User: What surface of the target, a bacterial YdhG-like domain-containing protein, does this antibody Fv cover?

Target: MRAADPDALVADHPARAEIDALRRLILAADPAIEEGVKWNAPSYRCGEWFATFHLRAKPGVQIILHRGAKVRPDGVAGIDDPKGLLQWLDPNRASVRFTTLVDIEAHAGAFQAILRQWLARL

Starting antibody: VH: EVQLVQSGAEVKKPGESLKISCKGSGYTLASYAVGWVRQMPGKGLEWMGMIYPLQGVTYYSEKFKVQVTISADKSISTAYLQWSSLKASDTAMYYCARTSEDDPRAFHYWGQGTLVTVSS VL: DIVMTQTPLSLSVTPGQPASISCRSSQSLDDYREKDLLHWYLQKPGQSPQLLIYEASNRFSGVPDRFSGSGSGTDFTLKISRVEAEDVGVYYCMQGLFYPRTFGQGTKVEIK

Computed backbone of the complex, before any changes:
Amino acid sequence: MRAADPDALVADHPARAEIDALRRLILAADPAIEEGVKWNAPSYRCGEWFATFHLRAKPGVQIILHRGAKVRPDGVAGIDDPKGLLQWLDPNRASVRFTTLVDIEAHAGAFQAILRQWLARL
Amino acid sequence: EVQLVQSGAEVKKPGESLKISCKGSGYTLASYAVGWVRQMPGKGLEWMGMIYPLQGVTYYSEKFKVQVTISADKSISTAYLQWSSLKASDTAMYYCARTSEDDPRAFHYWGQGTLVTVSS
Amino acid sequence: DIVMTQTPLSLSVTPGQPASISCRSSQSLDDYREKDLLHWYLQKPGQSPQLLIYEASNRFSGVPDRFSGSGSGTDFTLKISRVEAEDVGVYYCMQGLFYPRTFGQGTKVEIK
């Protein structure tokens, strides 16, 4: 079996440009972040898996912030989100959605600030 | 085995307060959610809201958000549904239900129901 | 809110014959982990609801294998291969992806 390839998974995606911009922002948030594949989508780890694209979501591009596969009893608390980018799915999972490159650029700093806070709670 | 036991039937008048309970047994309190579901006489099921007792996080249906308070006391494995001022339209069967420890948001276990009757 | 639409709303079945219930969601229930967060419950007369199928196709513990679920995205089906008298009641689908969680209207299954 060949290793899963994030580039191959997004190659024909209608929002490829937006996905690639977000992939770069995630990797740039901290030098320890690594890209891989989970659930047939580009996914990110820093010790533990914490972010995964939902490539089938509509509209736009959706990223799920999570804390890996393990059940975590403590939840994620205290994330400062002044722009309201997070939509919480449960105490350990939140969704971020972007529609255009302009939207991504406008919120790039806020998104990366959220990622760094999330990493501290892994 | 997991069991959810609800408090007994209630007969109330409009304007009165009420707090009904759902006590769990057969499991360790963890990152489960306990939901409340209303069934009006002869009608289907309505999701009212859900609490994660360990984290203290509560989610409401907008329809019920200002009508009821969902709470829990994790020290006795009990969830609550409470009204500050009942209306006749609150007459219904109320079920509590618990999710599994897995990510799916299905209600794996259900209480026996609490019938609430509000009449003038 | 996500609308869950069940068809038919009522079903009369000869014992031993198959039954099929459809549930349609107003939005896709496919989550990032490649799971469809669509669940089926049965409420027998005078009883609490009980889980039959979770995540579209997984039978809950103790549920007979004559019950099966299928479908993905927005269209889901519950099938009973051979209906028995104990299968009488109201069947509900529920989506578990969006807040608020929402139920279908219910499908009443009777023996004729």

Advisor: It covers strands and adjoining loops, including target W39, H54 and I64, the basic R56 and R93, and the stretch from L89 to P91. All structures and binding effects here are predicted from modelled interfaces, not measured. HC and LC mark the antibody's heavy and light chains, each numbered sequentially.

User: Is binding better after LC Y32D, or not?

Advisor: It's predicted to be far worse. The tyrosine lies against target W39, T52, H54 and I64 and hydrogen-bonds to R93. Aspartate yields no reliable pose, plausibly because it cannot fill the ring's space.

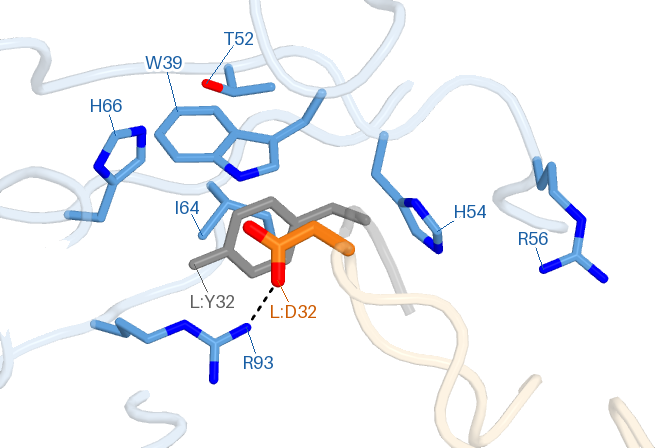
LC Y32D near target W39, H54 and R93, with the old side chain gray, the new orange and target residues blue. Only one of the repeated predictions is pictured each time, with dashes for its possible hydrogen bonds; the description keeps to bonds found in a majority of the models.

User: Any binding penalty from LC R33M?

Advisor: None; it's a predicted bonus, so this candidate becomes the template for further substitutions. Both side chains contact target W39, but methionine removes a positive charge near R93. The pose also shifts, with HC Y52 replacing LC Y99 against target L89, so the cause is uncertain.

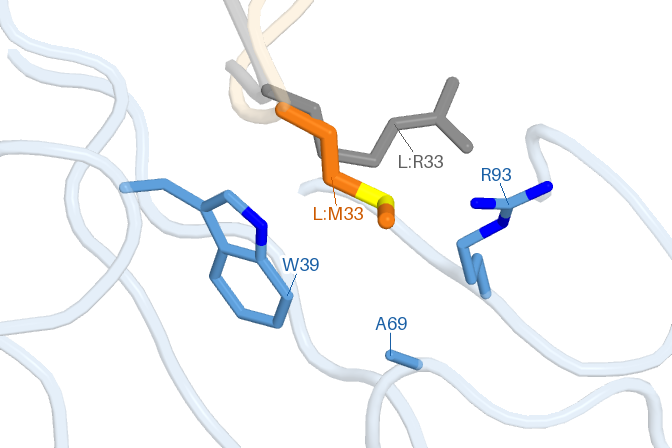
LC R33M with target W39, A69 and R93.

User: Is the LC D30E candidate a weaker or stronger partner?

Advisor: Weaker, the model suggests. Either acid forms a salt bridge with target R56, but HC Y52 loses target L89 and HC L54 loses target G75. The extra length may nudge the whole interface.

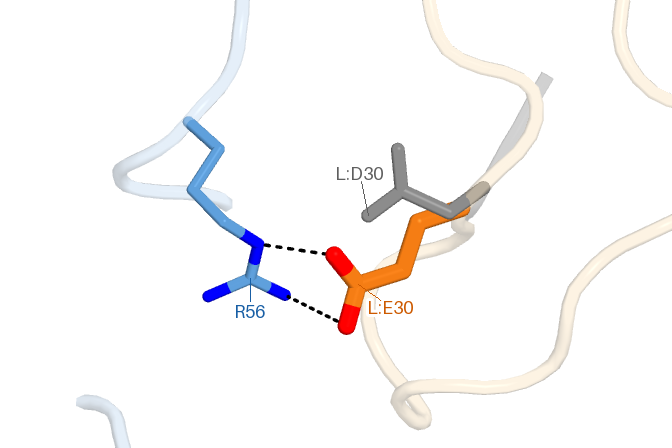
LC D30E with target R56.

User: I'm worried HC Y52F + LC G96S might wreck binding. Should I be?

Advisor: No, the pair is expected to enhance it and becomes the template. Phenylalanine gives up a hydrogen bond to target L89's backbone but adds W88 to its contacts with L89, D90 and P91. LC 96 has no persistent target contact either way. This candidate alone cannot apportion the credit.

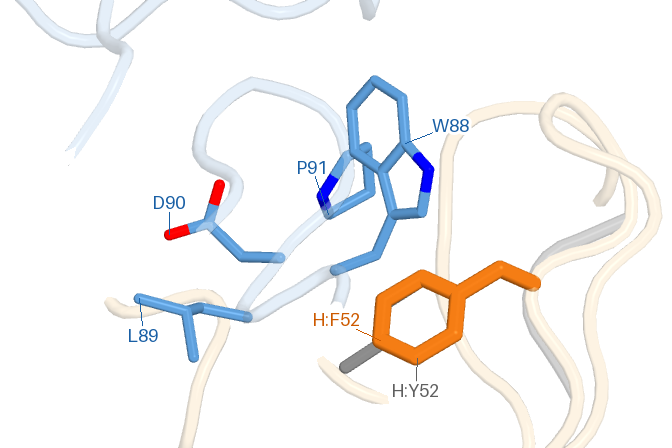
HC Y52F with target W88, L89, D90 and P91.

User: In the model, does HC S31A + HC F52Y tighten or loosen the complex?

Advisor: It loosens the modelled complex greatly. HC 31 only grazes the target with either side chain. Tyrosine at HC 52 loses target W88 and L89, and the shifted pose moves HC L54 and HC Q55 toward target P73.

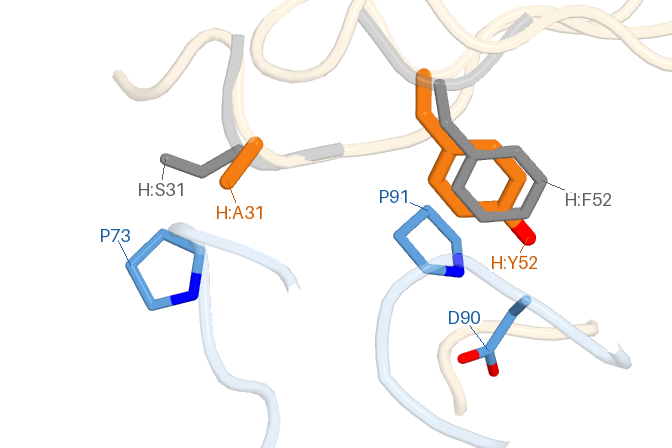
HC S31A + HC F52Y near target P73, D90 and P91, with the old binder overlaid on the new pose.

User: Is binding better after HC F52Y alone?

Advisor: No, it's predicted to be worse. The ring again loses target W88 and L89, and HC Q55 trades its backbone hydrogen bond at target V76 for one at P73. The hydroxyl seems to favor a poorer placement. That supports phenylalanine's part in the earlier gain and suggests HC S31A deepened the previous loss.

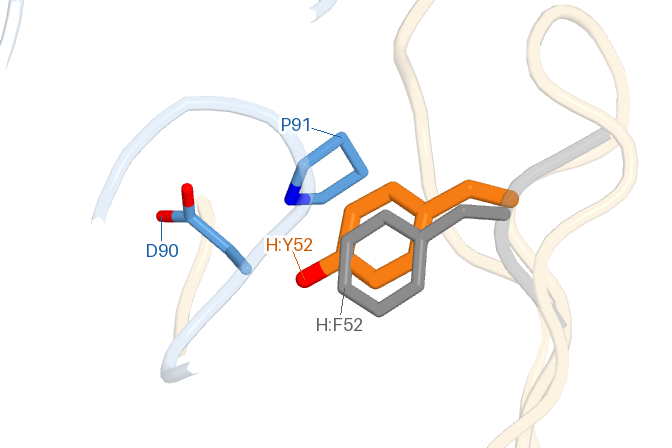
HC F52Y near target D90 and P91, with the old binder overlaid on the new pose.

User: Any penalty from HC Q55F + HC Y59N?

Advisor: Yes, a large predicted penalty. In the template, HC Q55 hydrogen-bonds to the backbone of target V76 and P91, which phenylalanine's side chain cannot do. HC Y59 rests on target Q87 and W88 and bonds to the latter's backbone. The candidate has no dependable pose, and neither substitution can be blamed alone.

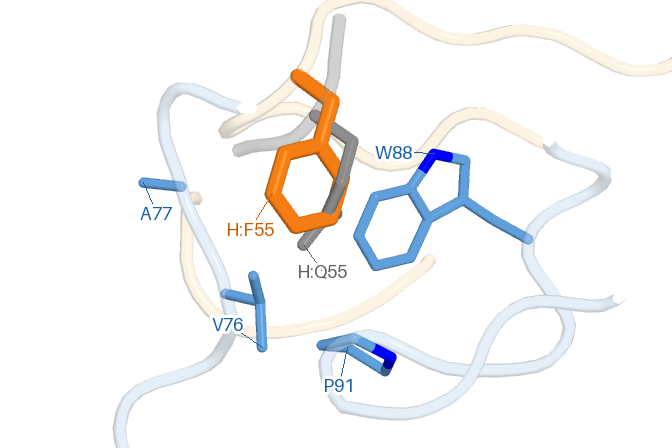
HC Q55F overlaid on the earlier pose, near target V76, A77, W88 and P91.

User: Does HC Y32F + HC P104A make a weaker or stronger partner?

Advisor: Apparently neither, by prediction, so the template stays. Either ring at HC 32 merely brushes target P91. Alanine drops proline's contact with target D90, and HC R105 loses its salt bridge there, suggesting these contacts are dispensable.

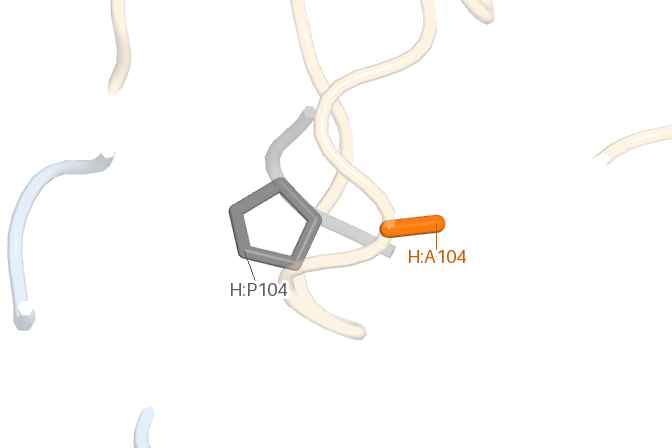
HC P104A, with the old binder overlaid on the new pose.

User: Should I worry about HC F52N + LC D30E?

Advisor: Yes, binding is predicted to worsen sharply. Small, polar asparagine only skims target W88, where phenylalanine covered W88 through P91. Glutamate keeps the salt bridge to target R56 but loses a backbone hydrogen bond to H54. LC D30E is already unfavorable alone, so both may contribute.

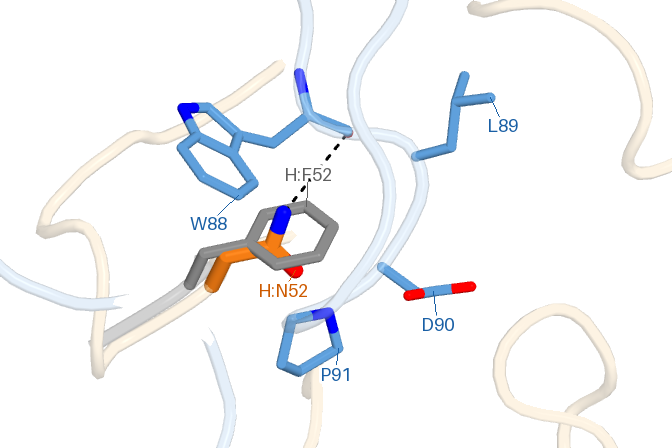
HC F52N with target W88, L89, D90 and P91.

User: Does HC Q55M + LC Y32V tighten or loosen the complex?

Advisor: It loosens the computed complex substantially. Methionine touches target W88 and P91 but lacks glutamine's hydrogen bonds. Valine retains target T52, H54 and I64 while losing W39, H66 and R93, probably for lack of reach. Either loss could matter.

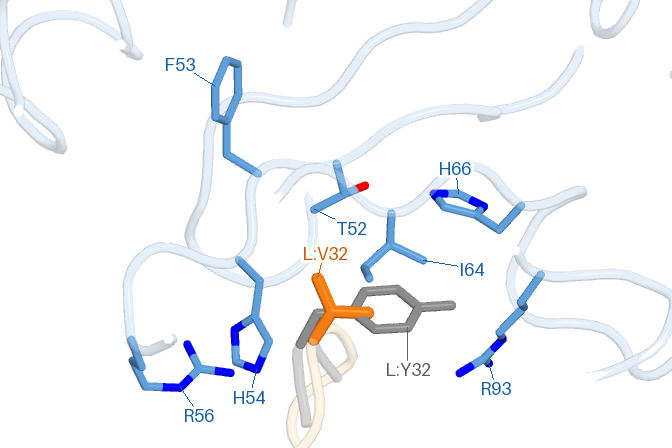
LC Y32V with target T52, H54, I64, H66 and R93.

User: Is binding better after HC A33I + LC D31S, or not?

Advisor: It's worse in the prediction. Isoleucine presses on target P91, which alanine hardly reached, but HC F52 loses that contact, perhaps through crowding. Serine loses the aspartate's backbone hydrogen bond to target R56. Their separate effects are unknown.

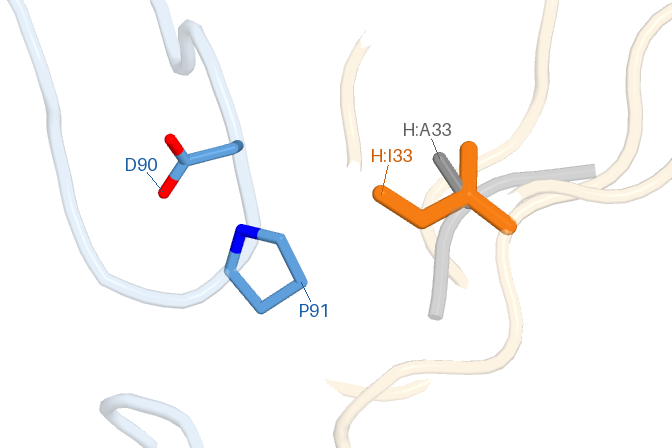
HC A33I with target D90 and P91.

User: Any binding penalty from LC F98E?

Advisor: None; it's a computed bonus, and this becomes the template. Phenylalanine has no stable target contact, whereas glutamate forms a salt bridge with target R97. That pairing appears to outweigh losing the bridge between HC R105 and target D90.

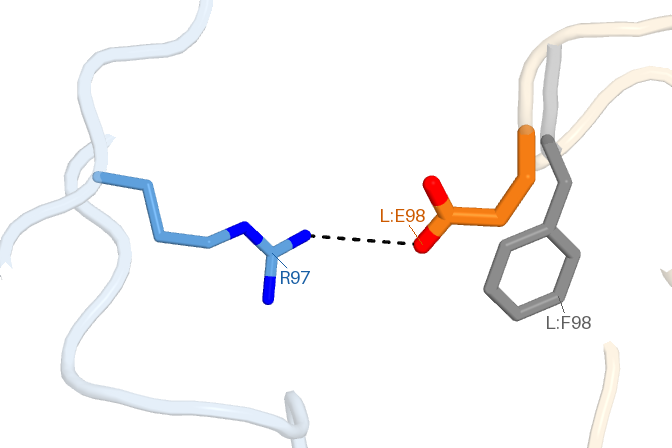
LC F98E with target R97.

User: Is the LC M33R candidate weaker or stronger?

Advisor: Apparently neither; predicted binding is about the same, and methionine stays. Both residues lie against target W39. Methionine's earlier advantage seems to depend on the surrounding design, and the contacts don't settle why.

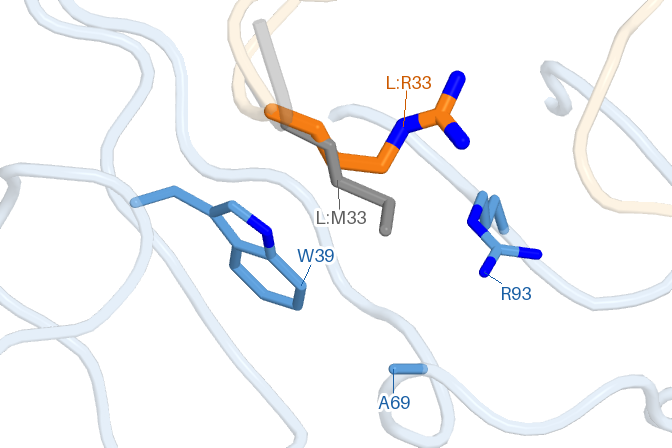
LC M33R with target W39, A69 and R93.

User: I'm worried LC Y32F might wreck binding. Should I be?

Advisor: No, it seems to leave predicted binding alone, and the template keeps tyrosine. Phenylalanine loses target W39 and the hydrogen bond to R93 but still contacts T52, H54, I64, H66 and R93. The ring probably matters more than its hydroxyl.

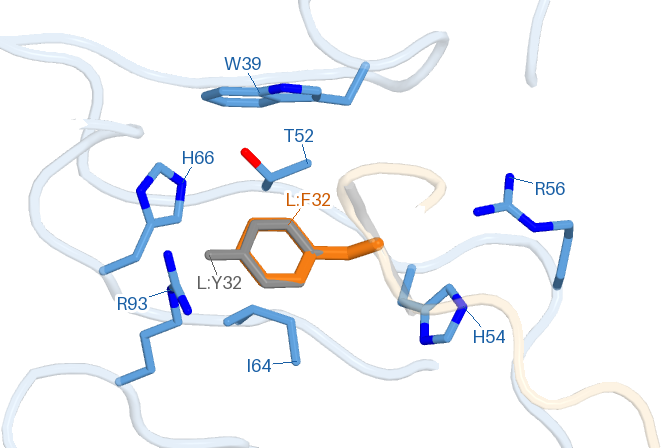
LC Y32F with target W39, T52, H54, I64, H66 and R93.

User: Which design comes out best?

Advisor: The one carrying HC Y52F + LC R33M + LC G96S + LC F98E, predicted to bind far better than the start, with a confidently modelled interface.

Its sequence: VH: EVQLVQSGAEVKKPGESLKISCKGSGYTLASYAVGWVRQMPGKGLEWMGMIFPLQGVTYYSEKFKVQVTISADKSISTAYLQWSSLKASDTAMYYCARTSEDDPRAFHYWGQGTLVTVSS VL: DIVMTQTPLSLSVTPGQPASISCRSSQSLDDYMEKDLLHWYLQKPGQSPQLLIYEASNRFSGVPDRFSGSGSGTDFTLKISRVEAEDVGVYYCMQSLEYPRTFGQGTKVEIK

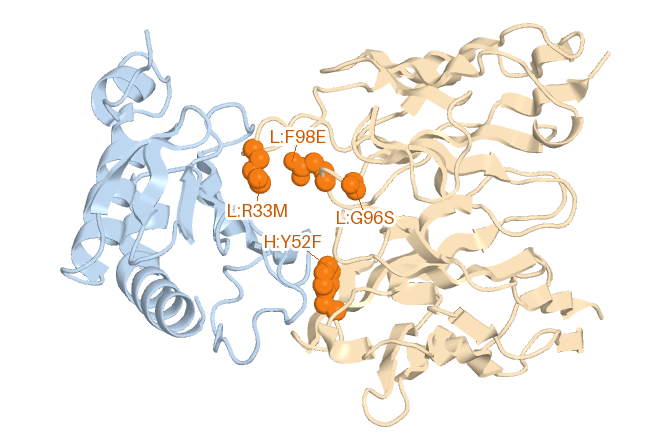
The final complex, with the target pale blue, the binder pale orange and side chains differing from the start as orange spheres.

User: What does this target want from a binder?

Advisor: The predictions favor two aromatic anchors: phenylalanine at HC 52 against target W88 through P91, and tyrosine or phenylalanine at LC 32 against target T52, H54 and I64. They also favor acids facing target arginines, with aspartate at LC 30 for R56 and glutamate at LC 98 for R97.

The hydrogen-bonding HC Q55 and HC Y59 look worth keeping, though that evidence comes only from paired substitutions. LC 33 accepts methionine or arginine in the final setting. The predictions argue against a hydroxyl or a small polar residue at HC 52, a longer acid at LC 30, and losing the ring at LC 32.